User: My target is an Ig-like domain-containing protein: GDSVTQTEGVVTLPEKASLTLKCTYQSSYSGFLLWYVQYQNKELEMLLKSSLGNQKVTSRGFEATHISSDSSFHLQKSSGQTSDSAVYYCALSDK

My starting design is an 83-residue minibinder: SLQEKKEELERVRQRIRRFQQLVQQARRYLERLERAGGGAEVRRAIRRTQEYEMRLVATIAFLVMRQEELEEEIEEEERRLNQ

Co-folded model of the target and the binder:
């Protein structure tokens, strides 16, 4: 079946550090790639959503580019803050 | 019908809330396991719980997409009825 592999999602970020989390998937069907974030004591929030069609998406200073040739949807934020310390999840969802 | 869609939307929202609670429970359990240290049994429990947590997140992603579909369908139907 379809699956996602990601970098460890628990992030403790020092001030001014950049954040990069890798996500790759194994799938041959259309659907959505998503990044979710869970800040301490909060519910899971959708951070980024992309269709399976080579797309760059941004939100709250985060970005991810879906690269279908690499089967990847890596998360990046170049100017991170300690408040970006959270648990991050990559997910694949059917349409 | 519009009423049937609204009832389904409420059921989907309730499922999202329930799964959100399960993710938080799984996260709290992982934090306890990580504090307990690195024996083989603890590492296996961490892996199983992480796998479970990821399945919960995938389910939430699916339910959120269904929620958005229903919201759009309801909005379209309400516009049609209020023309």
């Amino acid at each position: 079946g379809d699956s996602v592999t990601q970098t460890e999602g628990v992030v403790t970020l020092p001030e001014k550090a950049s954040l990069t989390l890798k996500c790759t998937y194994q799938s041959s069907y259309s659907g959505f790639l998503l990044w979710y974030v869970q800040y301490q004591n909060k519910e899971l929030e959708m951070l980024l959503k992309s269709s399976l069609g080579n797309q760059k998406v941004t939100s709250r200073g985060f970005e991810a580019t879906h690269i279908s040739s690499d089967s990847s949807f890596h998360l990046q934020k170049s100017s991170g803050q300690t408040s970006d310390s959270a648990v991050y999840y990559c997910a694949l969802s059917d349409k | 019908s519009l009423q049937e869609k609204k009832e389904e939307l409420e059921r989907v929202r309730q499922r999202i809330r329930r799964f959100q609670q399960l993710v938080q429970q799984a996260r709290r359990y992982l934090e306890r396991l990580e504090r307990a240290g690195g024996g083989a049994e603890v590492r296996r429990a961490i892996r199983r719980t992480q796998e479970y947590e990821m399945r919960l997140v995938a389910t939430i992603a699916f339910l959120v997409m269904r929620q958005e579909e229903l919201e759009e369908e309801i909005e379209e139907e309400e516009r049609r009825l209020n023309q």

What is the site like?

Model: It is mostly a strand surface, where target Y36, V87 and Y89 join the loop residue L44 to offer nonpolar contact, with charges at E43 and K49. The binder meets it with helices 1 and 2. All structures and binding effects here are computed predictions, not measurements. Each candidate changes binder residues in the best design so far, the template.

User: E68 on helix 2 forms a salt bridge with target K49. If I introduce E68Q, does binding go down?

Model: Yes, it is predicted to drop. No reliable pose emerges, suggesting that this template depends on the charge pair.

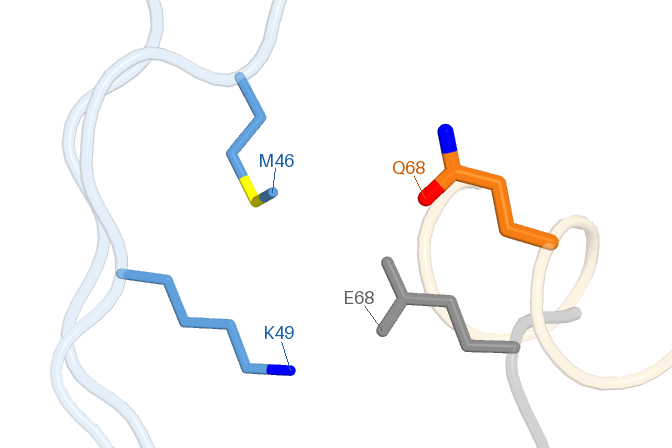
E68Q is shown with the old side chain gray, the new one orange, and target M46 and K49 blue. The close-ups each come from a single predicted structure, whose polar contacts are dashed; the discussion ignores those that don't recur across predictions.

User: Q20 on helix 1 touches target E43 and L44 and hydrogen-bonds to the L44 backbone. On helix 2, E53 touches and hydrogen-bonds to target Y89, while M65 meets target F32 and K49. Does Q20I+E53D+M65I make the binder stickier?

Model: No, far less sticky in the prediction, with no settled pose. Isoleucine cannot make Q20's hydrogen bond, but any of the three changes could be responsible.

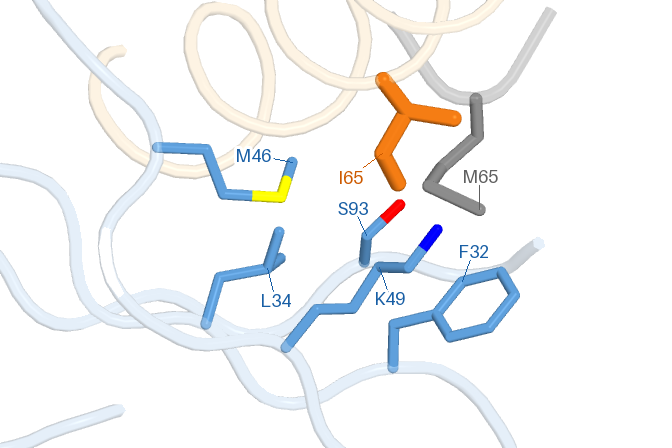
M65I is shown with target F32, L34, M46, K49 and S93.

User: Back at E68, the partner of target K49, would E68F bind weaker than the template, or stronger?

Model: Much weaker, the prediction says. Its placement is uncertain, but an aromatic ring is probably a poor substitute for an acid facing lysine.

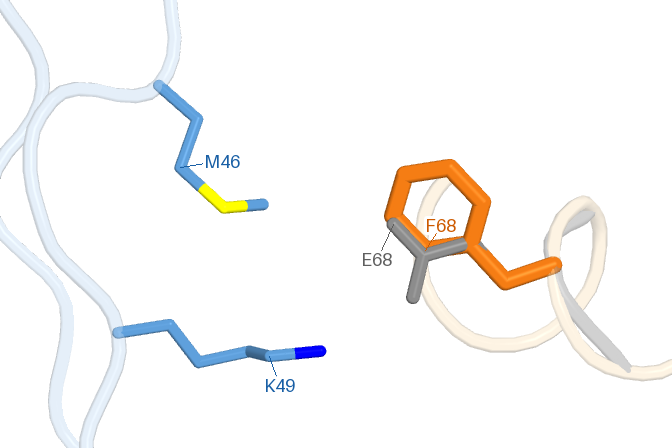
E68F is laid onto the earlier pose, beside target M46 and K49.

User: I only have budget for improvements. R27 on helix 1 rests against target V87. Does R27N qualify?

Model: It doesn't; predicted binding falls sharply, leaving no dependable pose. Asparagine may be too short to cover the surface that arginine reaches.

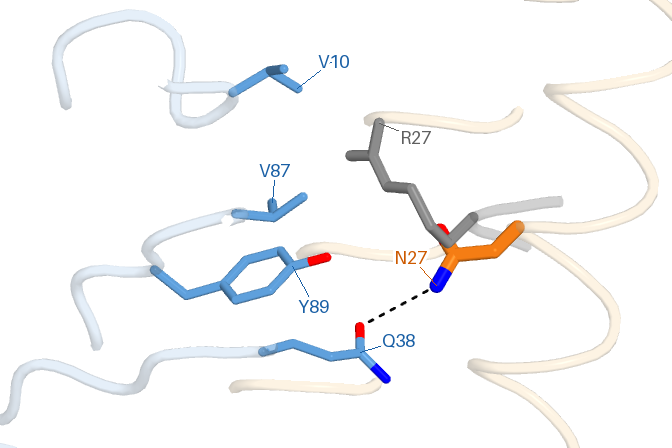
R27N is shown with target V10, Q38, V87 and Y89.

User: V23 on helix 1 only grazes target Q38 and Y89. With V23F, is binding tightened or loosened?

Model: Greatly tightened, by the look of the model. F23 presses against target Q38, L44 and Y89, apparently filling space that valine leaves empty. V23F joins the template.

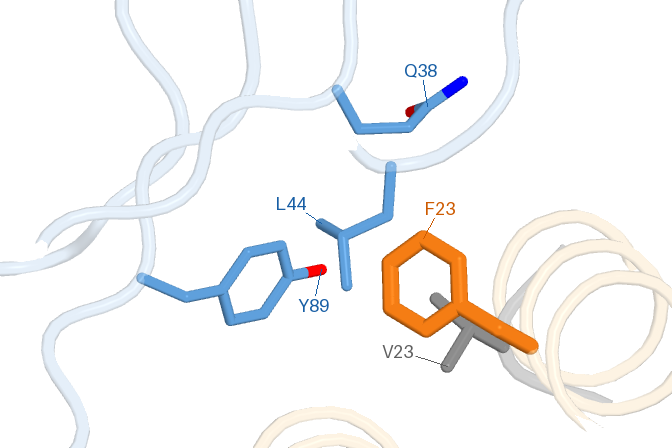
V23F is shown with target Q38, L44 and Y89.

User: In this template, R27 just brushes target V10, Q38, V87 and Y89. If I introduce R27K, does binding go down?

Model: Yes, computed binding drops. K27 hydrogen-bonds to target Y89, while binder E53 loses its own bond to that tyrosine. The two may compete, and positive charge alone seems insufficient to replace arginine.

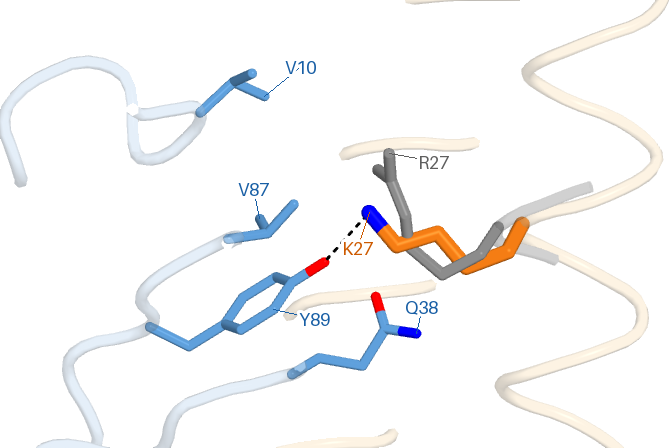
R27K is shown with target V10, Q38, V87 and Y89.

User: Q20 contacts target E43 and L44, E53 bonds to target Y89, and A61 on helix 2 sits against target Y36. Does Q20Y+E53K+A61F make the binder stickier?

Model: No, it is predicted to be far less sticky and cannot be placed reliably. A ring at 61 might crowd target Y36, though this candidate does not separate the changes.

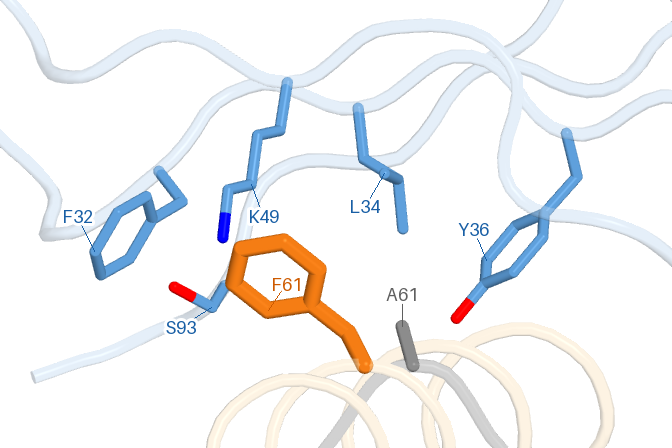
A61F is shown with target F32, L34, Y36, K49 and S93.

User: On helix 2, E53 bonds to target Y89, M54 leans on that ring, and F62 skims target S93. Would E53I+M54F+F62N bind weaker or stronger?

Model: Stronger, most likely, going by the prediction. I53 and F54 both lie against target Y89, and F54 also reaches target Q6. N62 touches target S93 and hydrogen-bonds to it and to the D94 backbone. Elsewhere, binder Q24 gains contact with target E43, and binder M65 with target L34 and M46.

Nonpolar cover for the tyrosine and an amide for the polar patch plausibly match the surface better. No change can be credited alone, and all three enter the template.

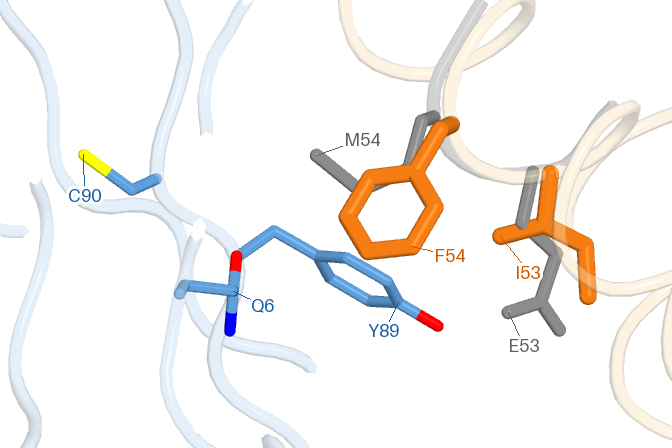
M54F and E53I are shown with target Q6, Y89 and C90.

User: Q20 still touches target E43 and L44 and bonds to the L44 backbone. Does Q20H qualify for my budget?

Model: It doesn't; modelled binding goes down steeply. H20 still touches target L44 but loses the hydrogen bond, and both it and binder Q24 lose target E43. The rigid ring probably cannot reproduce the reach and geometry of glutamine's amide.

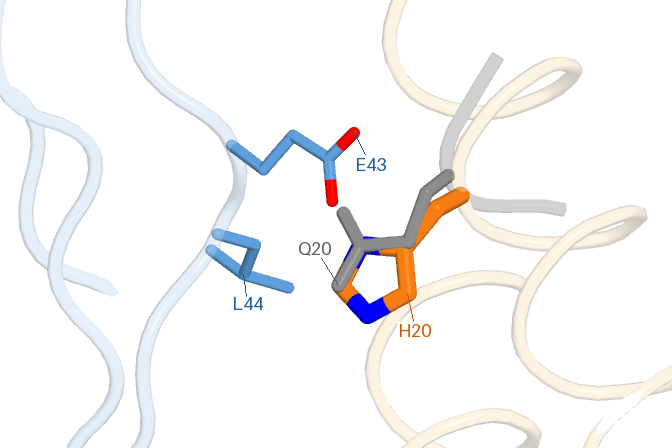
Q20H is shown with target E43 and L44.

User: Q24 on helix 1 lies against target E43. Does Q24M tighten binding or loosen it?

Model: Seemingly neither, in the prediction. M24 touches target N41, K42 and E43, but extra nonpolar contact with such a polar loop may be worth little. The template keeps Q24.

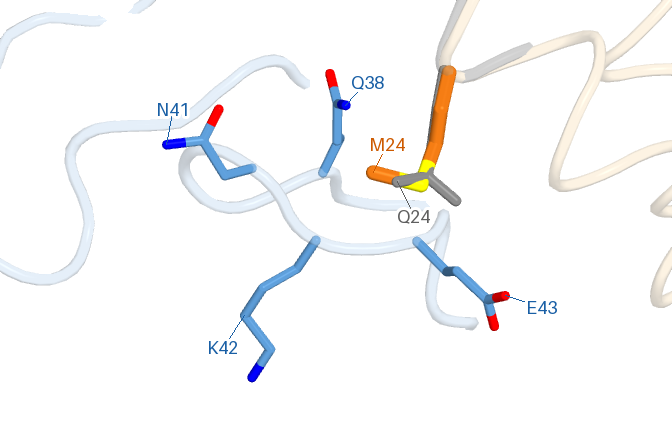
Q24M is shown with target Q38, N41, K42 and E43.

User: F23 nestles among target Q38, L44 and Y89. If I introduce F23R, does binding go down?

Model: Yes, it is expected to drop heavily, and no clear pose remains. Burying a charge beside leucine and tyrosine is probably costly.

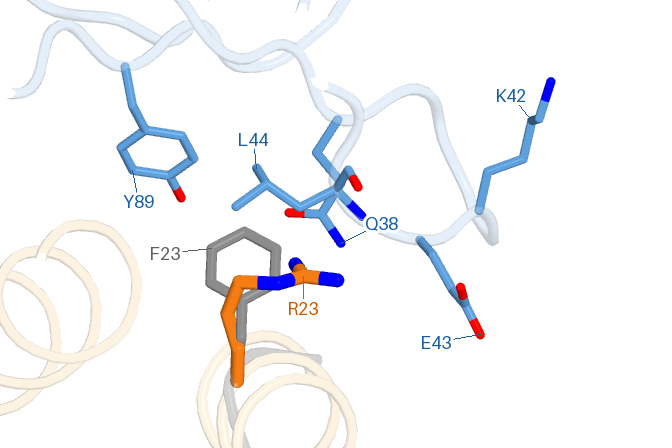
F23R is shown with target Q38, K42, E43, L44 and Y89.

User: Besides those F23 contacts, F54 touches target Q6 and Y89, and A61 touches target Y36. Does F23L+F54Q+A61V make the binder stickier?

Model: No, less sticky, as modelled. L23 keeps target Q38 and L44 but misses Y89, and Q54 finds no lasting partner. V61 keeps target Y36 and adds A91 and S93. Binder N62 gains contact with target D94 but loses its bond to S93, while binder Q24 and M65 lose target E43 and M46, respectively. Removing two rings from around target Y89 may outweigh the gains, though valine could also contribute to the loss.

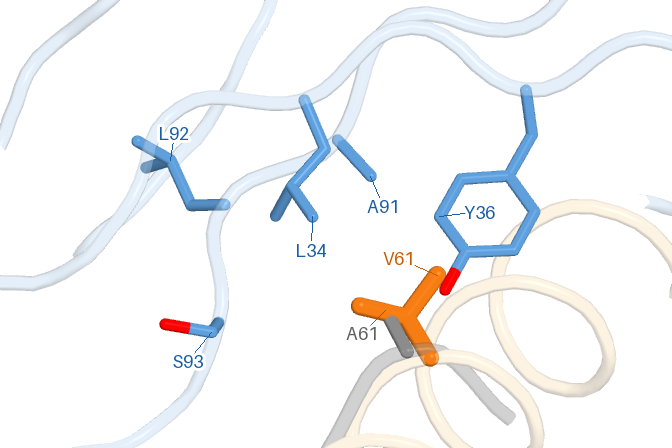
A61V is shown with target L34, Y36, A91, L92 and S93.

User: R27 meets target V87, I60 on helix 2 meets target L44, and M65 spans target F32, L34, M46 and K49. Would R27G+I60L+M65D bind weaker or stronger?

Model: Far weaker is the prediction, without a trustworthy pose. Glycine can destabilize a helix, and aspartate puts charge against a largely nonpolar patch, but their effects cannot be separated from that of I60L.

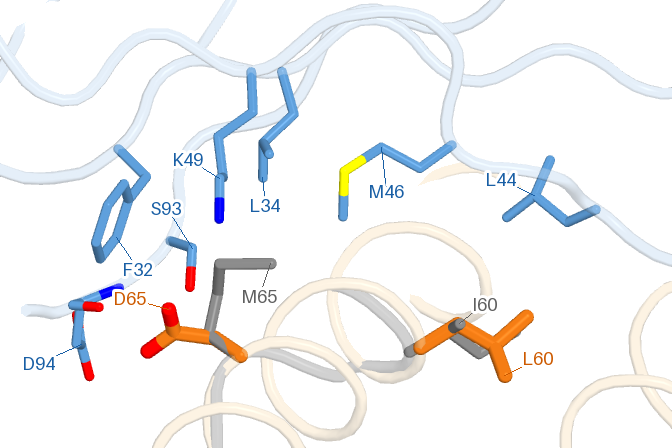
M65D and I60L are laid onto the earlier pose, with target residues including F32, L34, L44, M46 and K49.

User: V64 on helix 2 hardly reaches target Y36 and M46. Does V64Q earn a place in my budget?

Model: It qualifies; predicted binding goes up. Q64 hydrogen-bonds to target Y36 and rests on M46. The longer side chain seems to bridge the gap and give the tyrosine hydroxyl a partner. V64Q is carried forward.

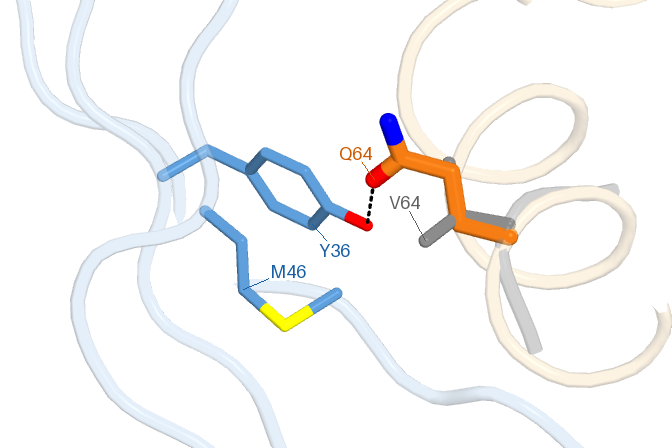
V64Q is shown with target Y36 and M46.

User: With Q64 now bonded to target Y36 and touching M46, does Q64F tighten binding or loosen it?

Model: It loosens it, judging by the model. F64 touches target Y36 without a hydrogen bond, and neither it nor binder M65 holds the contact with target M46. Bulk alone appears not to replace the amide.

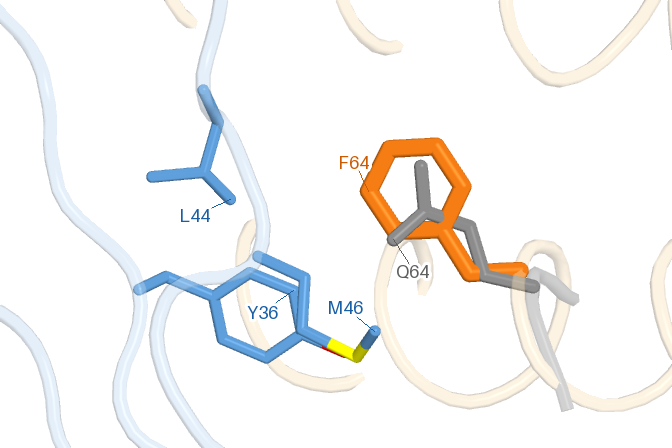
Q64F is shown with target Y36, L44 and M46.

User: Q67 on helix 2 has no persistent contact with the target. If I introduce Q67R, does binding go down?

Model: No, it is predicted to hold steady. R67 finds no stable partner either, presumably because the position lies outside the interface. Q67 stays.

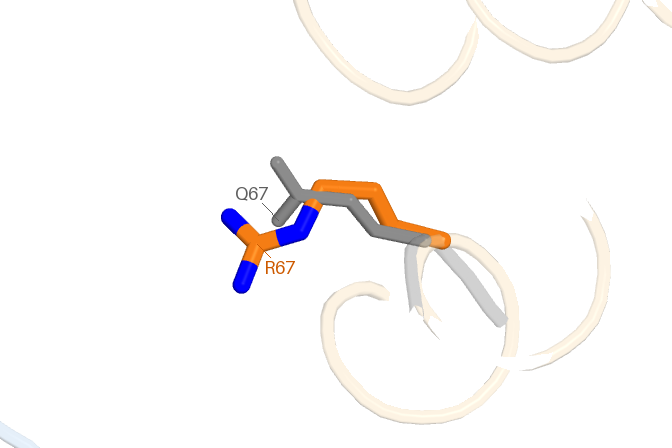
Q67R is shown with no target residue close enough to draw.

User: F23 touches target Q38, L44 and Y89, I53 also touches that Y89, and A61 faces target Y36. Does F23W+I53L+A61L make the binder stickier?

Model: No, much less sticky by prediction, and its pose is unresolved. Larger side chains at 23 and 61 may overfill their spaces, although no single change is isolated.

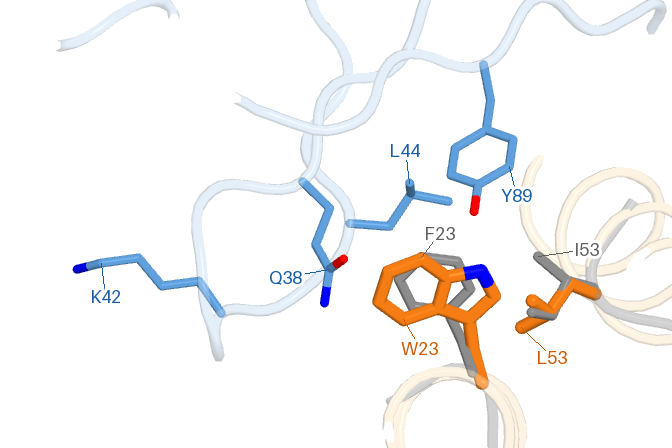
F23W and I53L are laid onto the earlier pose, beside target Q38, K42, L44 and Y89.

User: E68 still forms its salt bridge with target K49. On the present template, would E68Q bind weaker or stronger?

Model: Probably neither; the predictions are roughly equal. Q68 hydrogen-bonds to target K49 instead. The same change hurts the starting design, so the fuller interface may now depend less on this charge pair. The template keeps E68.

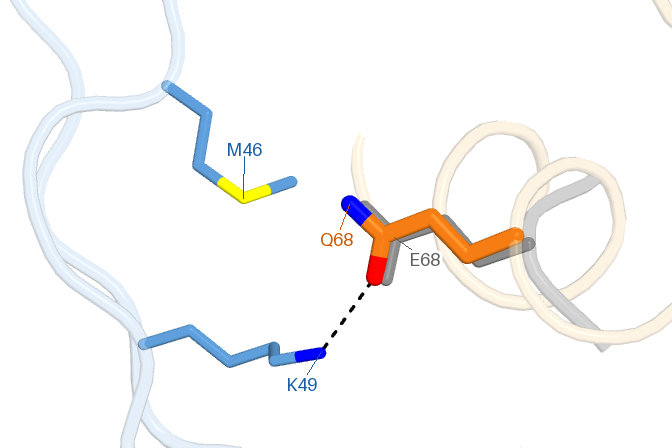
E68Q is shown with target M46 and K49.

User: Which design is best overall?

Model: The one carrying V23F+E53I+M54F+F62N+V64Q, which has a confidently modelled interface and is predicted to bind far better than the start: SLQEKKEELERVRQRIRRFQQLFQQARRYLERLERAGGGAEVRRAIRRTQEYIFRLVATIANLQMRQEELEEEIEEEERRLNQ

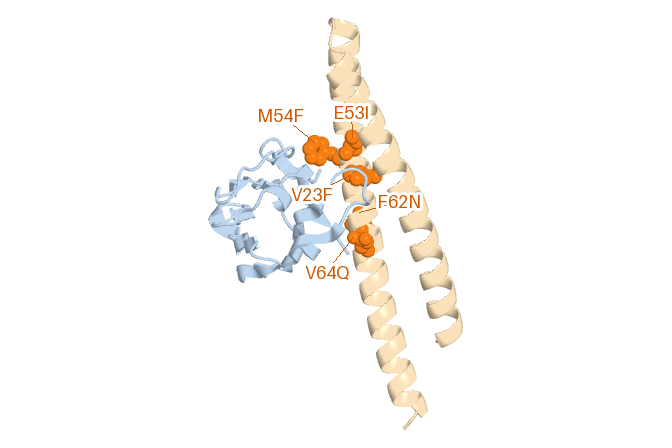
The whole final complex is shown with the target pale blue, the binder pale orange, and side chains that differ from the start as orange spheres.

User: What does this target want from a binder?

Model: The predictions favor a nonpolar core over target L44 and Y89. Phenylalanine at binder position 23 has the clearest support. I53 and F54 are supported only as part of a combined change, and V57 and I60 complete the packing. Nearby, the favored design has a small A61 against target Y36 and a flexible M65 across target F32, L34, M46 and K49, though neither is varied alone.

Around that core, they favor polar side chains that reach specific partners: binder Q20 to the target L44 backbone, Q64 to target Y36, and N62, from that same combined change, to target S93 and the D94 backbone. Binder R27 rests on target V87 and, in the final design, hydrogen-bonds to target Q38. Binder E68 pairs with target K49, with glutamine tolerated on the final template but not the starting one.

The predictions argue against arginine at 23, rings at 20, 64 or 68, and asparagine or lysine at 27. Every candidate that enlarges 61 also fares worse, though always alongside other changes. Methionine at 24 and arginine at 67 bring no predicted gain.